# Changes to an antibody Fv against a Secundilactobacillus extracellular protein

The target was an extracellular protein from Secundilactobacillus, possibly a single domain of it.

Target sequence: MNKCVTGLLATSALLGTLTLMPTHVSAATWHNGTPVTLRGKYKGRPLGKERNYSRIYIRQDSAPFYNFWSPMYHGKRSLTGSAMLGIAMDASYKKIGTHTYEINGMDKMDDVNQTMRVYKRGSKIKYTWTHSFKHRAWEYKY

Starting Fv, with VH and VL each numbered sequentially: VH: EVQLVESGGGLVQPGGSLRLSCAASGFTLKFYEIHWVRQAPGKGLEWVAYISLLPESTSYADSVKGRFTISADTSKNTAYLQMNSLRAEDTAVYYCARLNSKGTLKMDYWGQGTLVTVSS VL: DIQMTQSPSSLSASVGDRVTITCRASQSVRNYLAWYQQKPGKAPKLLIYSASSLQSGVPSRFSGSRSGTDFTLTISSLQPEDFATYYCQQSYLIPYTFGQGTKVEIK

Co-folded model of the target and the binder:
Amino acid sequence: MNKCVTGLLATSALLGTLTLMPTHVSAATWHNGTPVTLRGKYKGRPLGKERNYSRIYIRQDSAPFYNFWSPMYHGKRSLTGSAMLGIAMDASYKKIGTHTYEINGMDKMDDVNQTMRVYKRGSKIKYTWTHSFKHRAWEYKY
Amino acid sequence: EVQLVESGGGLVQPGGSLRLSCAASGFTLKFYEIHWVRQAPGKGLEWVAYISLLPESTSYADSVKGRFTISADTSKNTAYLQMNSLRAEDTAVYYCARLNSKGTLKMDYWGQGTLVTVSS
Amino acid sequence: DIQMTQSPSSLSASVGDRVTITCRASQSVRNYLAWYQQKPGKAPKLLIYSASSLQSGVPSRFSGSRSGTDFTLTISSLQPEDFATYYCQQSYLIPYTFGQGTKVEIK
Repeated sequence: MNKCVTGLLATSALLGTLTLMPTHVSAATWHNGTPVTLRGKYKGRPLGKERNYSRIYIRQDSAPFYNFWSPMYHGKRSLTGSAMLGIAMDASYKKIGTHTYEINGMDKMDDVNQTMRVYKRGSKIKYTWTHSFKHRAWEYKY
Repeated sequence: EVQLVESGGGLVQPGGSLRLSCAASGFTLKFYEIHWVRQAPGKGLEWVAYISLLPESTSYADSVKGRFTISADTSKNTAYLQMNSLRAEDTAVYYCARLNSKGTLKMDYWGQGTLVTVSS
Repeated sequence: DIQMTQSPSSLSASVGDRVTITCRASQSVRNYLAWYQQKPGKAPKLLIYSASSLQSGVPSRFSGSRSGTDFTLTISSLQPEDFATYYCQQSYLIPYTFGQGTKVEIK
């Protein structure tokens, strides 16, 4: 099968069923707030010697996120520390795939606008500030 | 100009109560932690408590748990330390300090302090 | 609680001297270590944060370093305004804790 035959089949398959997916749908409109389906509190698994774990609160119009740690001391976990990593305030979102969203917001402490990409699977999410979820851990709703 | 001003210190009998205020200006209190640190006469610094509003969180030193309550009023840009069941060992200068919780966890601005004396 | 042990508790030095103050944490605090200067009747002033980062407006003669759980504040050439008490403080785990202080006096 040569390129011409593949082109005809690809044209009919590619565009015939894709009238519902024009190019500007991939640049979908931003909506106020955060996606309802994502809203909740999420935390990651403790990792490493310091037992670091993340938390993220996806709220109606904001998404603060944190690093927590609770290292073991003499076989017991008795102390905790944390730091805020950032916050998306006055959030807006768009859906960019079946399970994938972008949340945009202002970090008013640093006066920086940033976009978080979120992938949802059931009651767990991954989030990233790049276009890749590589090396991102799962965050579990609680 | 970032500024913190403590008030409400004074002389009180053991078992009494005081409410300290930490009035903040030059920054929005909601985005920072406020920490109380005390210093007994001729002694070192002792951490007492903190409040965060984003996320909402408080914590206390064991020496004051159950007796002290930290709170804040964002409309007044002010934090408070309610001190109940005061003891002689609570006698100290009380400082409030701003803590930047984003990354550095530093207490970069301090008030001038307010003296609390607990004496019969 | 994380104990912060400072050494020495006091020292005497002359203007121009190199001064070194040490602080040992009873367990890892990573780089969440700050140094403060306090003069009589005044609030503490932040000098160093994150173990070795110089706070804005602090003279470059002040420096901080870390080796494991051991932390050092160095004043490379002591000035008249540097006679004060110095405190280390960890902000890794609640409750935050301070060293007992090091008083630097005129020789």

All structures and binding outcomes here come from computational prediction, and none were measured.

## Candidate 1: VH F31W and VH S101D

In the presence of VH F31W and S101D, predicted binding appeared diminished relative to the starting design. In CDR-H1, F31 had packed against target M89, K108 and M109. The larger W31 kept M89 but traded the other two for target S62 and I87. In CDR-H3, D101 preserved the main-chain hydrogen bond to target M84, although it added negative charge to a loop facing acidic residues. Either change could have been responsible, and neither was kept.

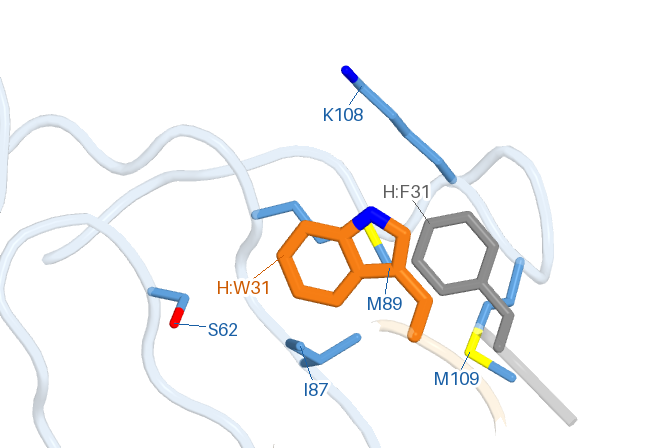
VH F31W near target M89, K108 and M109, with the old side chain gray, the new one orange and target residues blue. These views use one predicted model apiece and draw its polar contacts as dashes; the text goes by what most predictions agree on, which may be fewer bonds.

## Candidate 2: VH F31I

With VH F31I applied, binding was predicted to be enhanced. I31 retained the packing on target M89, K108 and M109, and VH G103 gained a backbone hydrogen bond to target M84. A compact hydrophobic side chain apparently suited this patch and may have let CDR-H3 settle closer. This candidate became the running best.

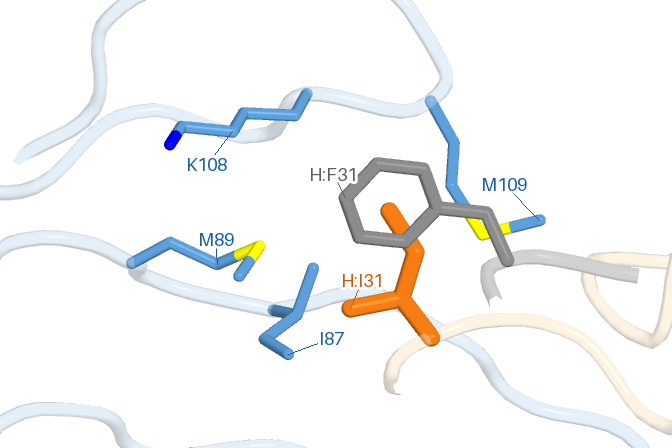
VH F31I beside target I87, M89, K108 and M109.

## Candidate 3: VH K102M

The VH K102M variant was predicted to be far less able to bind than the running best. In CDR-H3, K102 had lain against target M84, L85 and M109 while forming salt bridges with target D107 and D110. Methionine offers similar reach without the charge, and no reliable complex emerged, suggesting that hydrophobic packing alone was insufficient. K102 stayed.

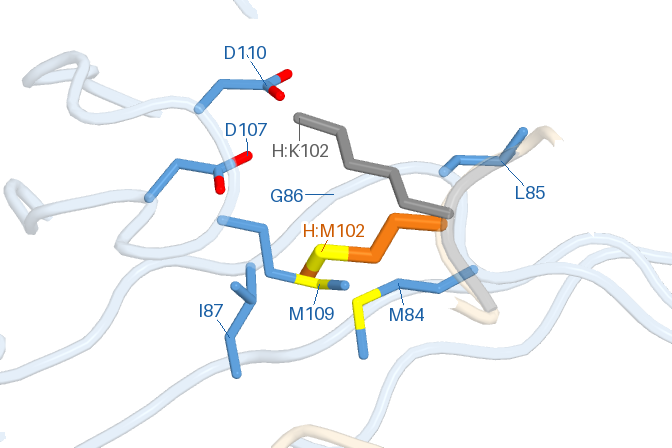
VH K102M laid onto the earlier design's pose, among target M84, D107, M109 and D110.

## Candidate 4: VH S101E and VH K102R

In the presence of VH S101E and K102R, modelled binding appeared diminished. R102 kept the salt bridges to target D107 and D110 and added a hydrogen bond to the target M84 backbone. E101 kept its own backbone bond to M84 and also packed against it, but VH G103 lost its bond there. The bulkier guanidinium or the added acid may have unsettled the loop. The pair was dropped.

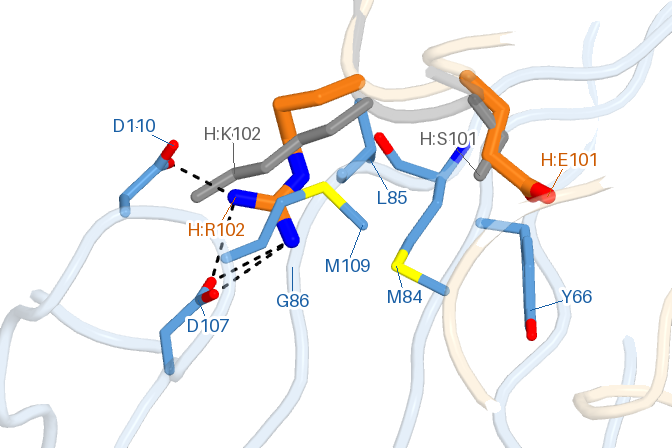
VH S101E and K102R near target M84, L85, D107 and D110.

## Candidate 5: VH K102S

With VH K102S applied, predicted binding was greatly reduced, and the Fv could not be placed with confidence. Serine has neither the charge to pair with target D107 and D110 nor the length to lie along target M84 and M109, which probably explained the loss. The running best was unchanged.

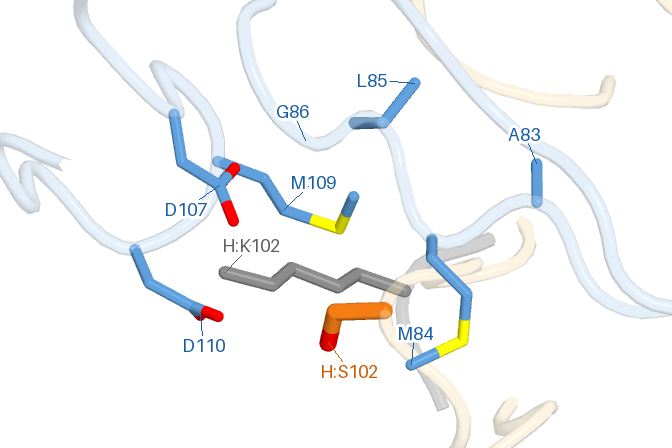
VH K102S with target M84, D107, M109 and D110.

## Candidate 6: VH Y32H and VL Y32L

The variant with VH Y32H and VL Y32L was predicted to be about as able to bind as the running best. In CDR-H1, histidine only grazed target M109, where tyrosine had packed. In CDR-L1, leucine took over the contact with target W69, suggesting that an aliphatic side chain could also cover that indole. The pair was not carried forward.

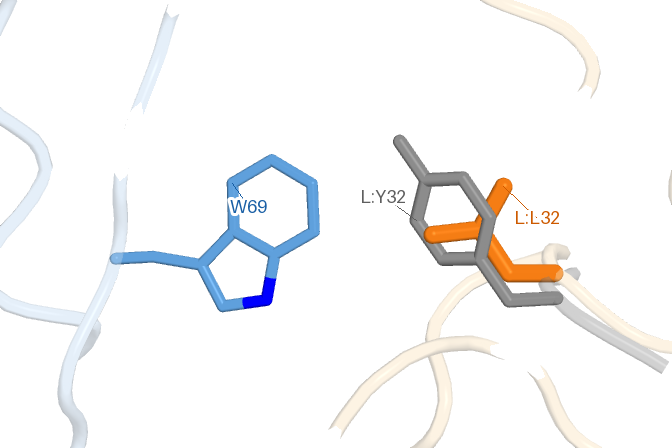
VL Y32L next to target W69.

## Candidate 7: VH L105R and VL Y32L

In the presence of VH L105R and VL Y32L, computed binding appeared essentially unaffected. In CDR-H3, L105 had packed on target W69 and A83. R105 left W69, kept A83 and reached target S82, hydrogen bonding to its backbone. VL L32 still touched W69, and VL R30 gained contacts with target W69 and N52, while VL Y92 lost target P71. Gains and losses may have cancelled, and neither change was adopted.

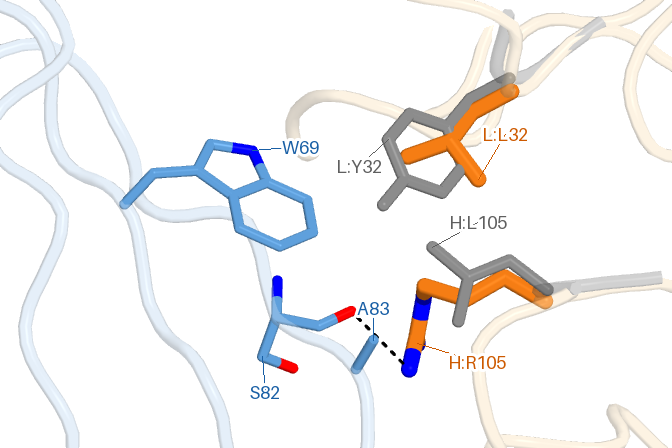
VH L105R and VL Y32L around target W69, S82 and A83.

## Candidate 8: VL Y92W

With VL Y92W applied, binding was predicted to be roughly maintained. In CDR-L3, Y92 had hydrogen bonded to target E50 and packed on target W69 and P71. W92 packed against E50 instead, lost P71, and kept both the packing and the backbone hydrogen bond to W69. Elsewhere, VH L54 lost target P64. The bond to E50 seemed replaceable when a large ring remained. Y92 was retained.

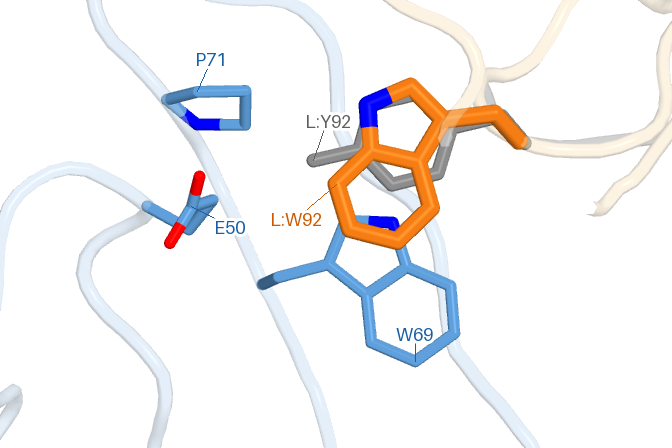
VL Y92W beside target E50, W69 and P71.

## Candidate 9: VH K102Y

The VH K102Y variant was expected to leave the Fv much less able to bind. Y102 kept the lysine's packing, added target G86, and hydrogen bonded to target D107, D110 and the L85 backbone. However, the salt bridges were gone, and VH I31 lost target K108. Neutral hydrogen bonds apparently could not replace a positive charge beside these aspartates, and the change was discarded.

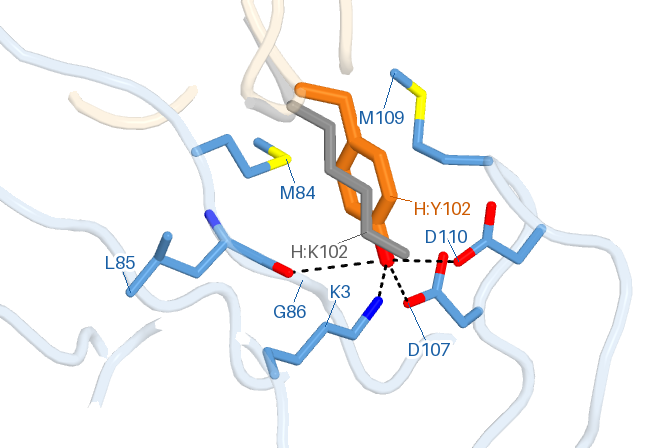
VH K102Y among target M84, L85, G86, D107 and D110.

## Candidate 10: VH P55V and VH K102I

In the presence of VH P55V and K102I, predicted binding appeared sharply diminished. In CDR-H2, V55 packed on target Y57 and Y66 as proline had, while neighboring VH L54 moved its backbone hydrogen bond from target Y66 to R59. I102 touched target M84 and M109 but lost L85 and the salt bridges, and VH I31 lost target K108. The other uncharged replacements pointed to K102I as the likely cause, though P55V was not tested alone. Neither was kept.

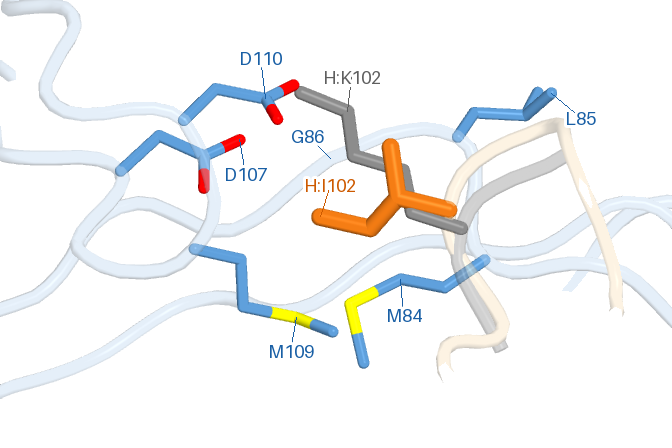
VH K102I near target M84, D107, M109 and D110.

## Candidate 11: VH Y32K and VL L93R

With VH Y32K and VL L93R applied, binding was expected to be greatly reduced, and no dependable complex was obtained. VH Y32 had rested on target M109, and L93 in CDR-L3 on target P71, L79 and T80. Both changes put charge against largely nonpolar surfaces, so either could have been disruptive. Both were dropped.

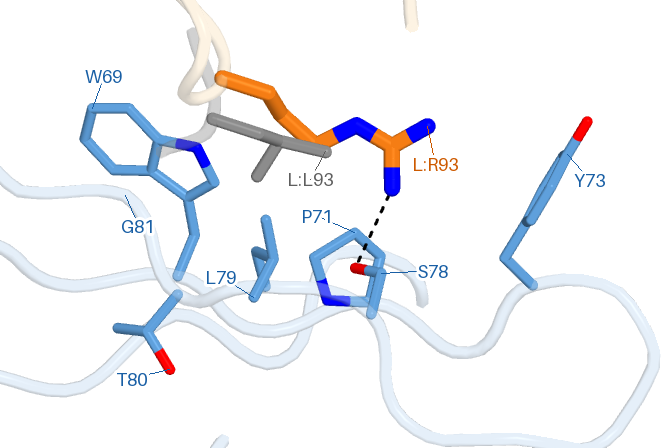
VL L93R with target P71, L79 and T80.

## Candidate 12: VH L105F and VL I94T

The variant with VH L105F and VL I94T was predicted to be less able to bind. F105 exchanged target W69 for S82 while keeping A83, and VH G103 lost its backbone bond to target M84. In CDR-L3, T94 preserved the main-chain bond to target T80. Leaving W69 seemed an incomplete explanation, since R105 had done so too. The rigid ring or the more polar threonine may have mattered, and neither was adopted.

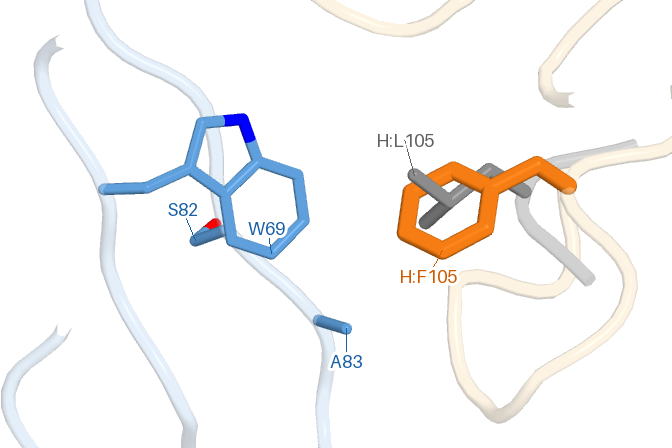
VH L105F near target W69, S82 and A83.

## Candidate 13: VH Y32Q

In the presence of VH Y32Q, modelled binding appeared diminished. Glutamine made only marginal contact with target M109, where the tyrosine ring had packed. Histidine had been similarly marginal in a pair that held level, so contacts alone did not explain the result, though a ring may be useful here. VH Y32 stayed.

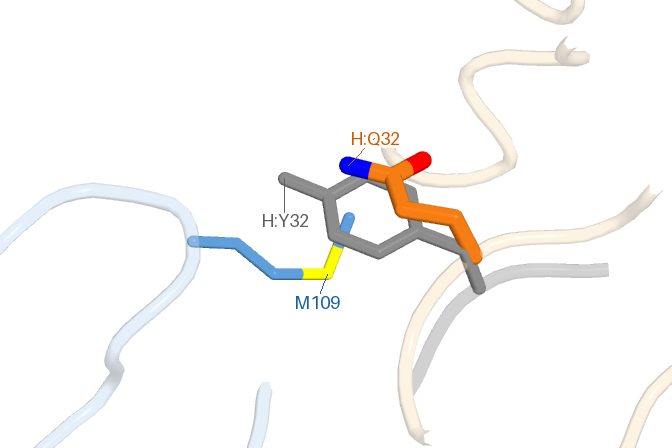
VH Y32Q beside target M109.

## Candidate 14: VH Y32K and VL Y92R

With VH Y32K and VL Y92R applied, predicted binding fell steeply, and the placement of the Fv was uncertain. The changes removed rings that had rested on target M109 and on target W69 and P71, respectively. Arginine could in principle have paired with target E50, but no benefit was evident. VH Y32K had now appeared in both of these heavily weakened pairs, making it suspect without isolating it. The running best stood.

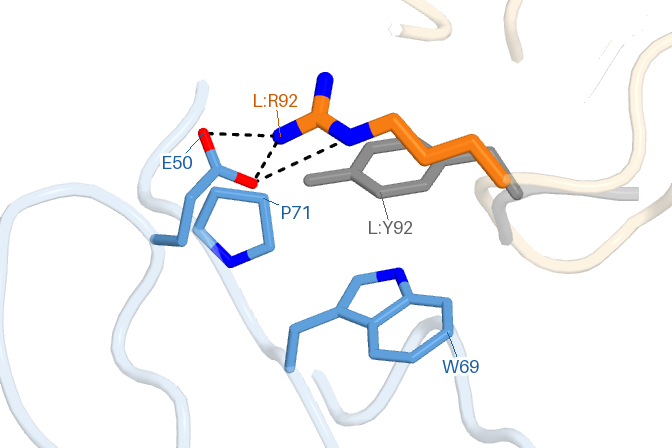
VL Y92R with target E50, W69 and P71.

## Candidate 15: VH N100R

The VH N100R variant was predicted to be better able to bind. In CDR-H3, N100 had only brushed target M109, whereas the longer R100 formed a salt bridge with target D110. This added positive charge at the acidic patch already engaged by VH K102, which presumably outweighed VH L54 losing target P64. The candidate became the running best, carrying VH F31I and N100R.

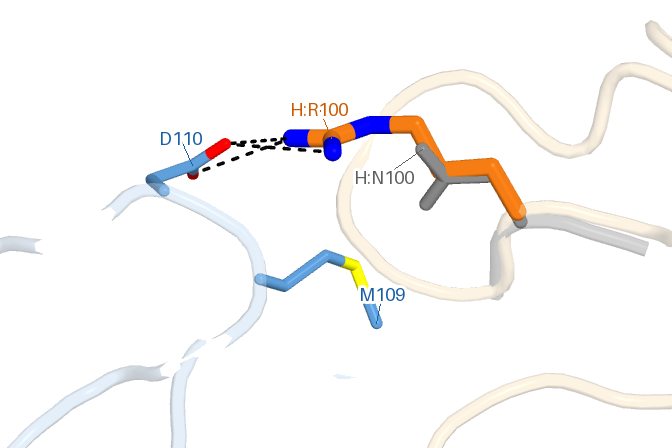
VH N100R near target M109 and D110.

## Candidate 16: VL R30S

In the presence of VL R30S, computed binding appeared largely unaffected. In CDR-L1, R30 had packed against target E50 and formed a salt bridge with it, while S30 made no lasting contact. That ion pair apparently contributed little, perhaps because it was exposed to solvent. R30 was retained.

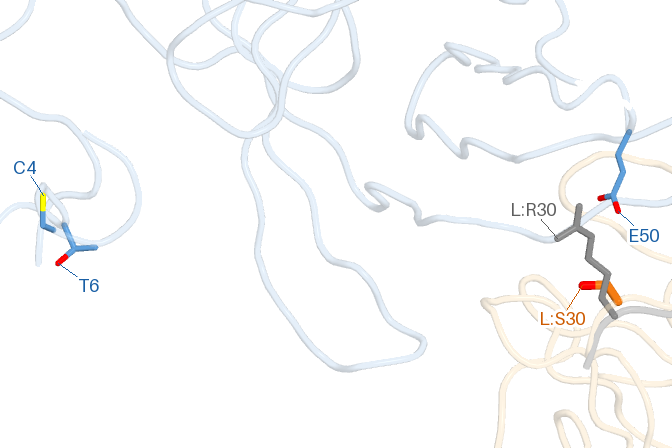
VL R30S with target E50.

## Candidate 17: VH P55N and VH G103N

With VH P55N and G103N applied, binding was predicted to be enhanced. N55 kept proline's contact with target Y66, packed on target Y57 and made a backbone hydrogen bond to it. VH L54 moved its backbone bond from target Y66 to R59 and gained packing on target P64 and Y66. In CDR-H3, N103 lost glycine's backbone bond to target M84, and VH K102 lost target L85. Removing proline frees a backbone NH and may have improved the fit of CDR-H2, but neither change was isolated. Both were carried forward.

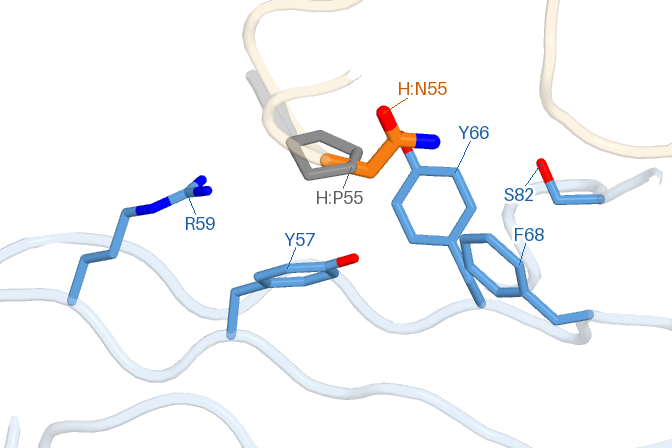
VH P55N among target Y57, R59 and Y66.

## The resulting Fv

The overall best design combined VH F31I, P55N, N100R and G103N. It was predicted to bind far better than the starting Fv, with a confidently modelled interface.

Final sequence: VH: EVQLVESGGGLVQPGGSLRLSCAASGFTLKIYEIHWVRQAPGKGLEWVAYISLLNESTSYADSVKGRFTISADTSKNTAYLQMNSLRAEDTAVYYCARLRSKNTLKMDYWGQGTLVTVSS VL: DIQMTQSPSSLSASVGDRVTITCRASQSVRNYLAWYQQKPGKAPKLLIYSASSLQSGVPSRFSGSRSGTDFTLTISSLQPEDFATYYCQQSYLIPYTFGQGTKVEIK

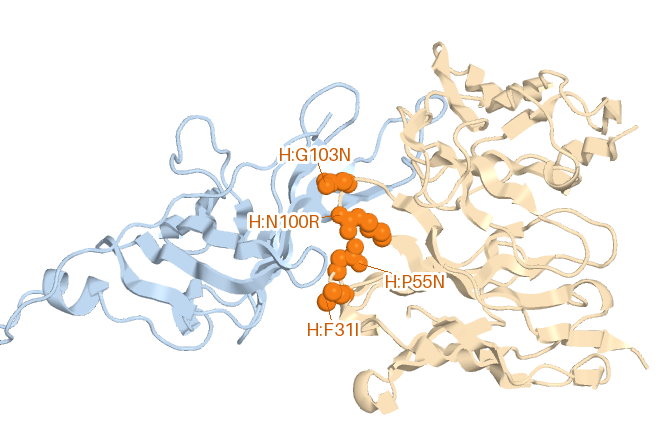
The whole final complex, with the target pale blue, the binder pale orange and side chains that differ from the start as orange spheres.

## What this target wants from a binder

The predictions most clearly favored positive charge from CDR-H3 at target D107 and D110, supplied by lysine at VH 102 and reinforced at D110 by arginine at VH 100. Around the adjacent target M109, they favored a compact hydrophobic residue at VH 31 and a ring at VH 32.

Main-chain hydrogen bonds tied VH S101 to target M84, VL I94 to target T80, and VH L54 and N55 to target R59 and Y57, with VH E56 pairing with target K41 and R59. Target W69, P71 and L79 were covered by hydrophobic or aromatic side chains at VH 105 and VL 32, 92 and 93. There was latitude at VL 32 and 92, and the salt bridge from VL 30 seemed dispensable.

Above all, the predictions argued against an uncharged residue at VH 102, and they also disfavored glutamine at VH 32. Tryptophan at VH 31, lysine at VH 32, acids at VH 101, arginine at VH 102 or VL 92 or 93, and VH L105F with VL I94T warrant caution, although each was seen only in paired changes.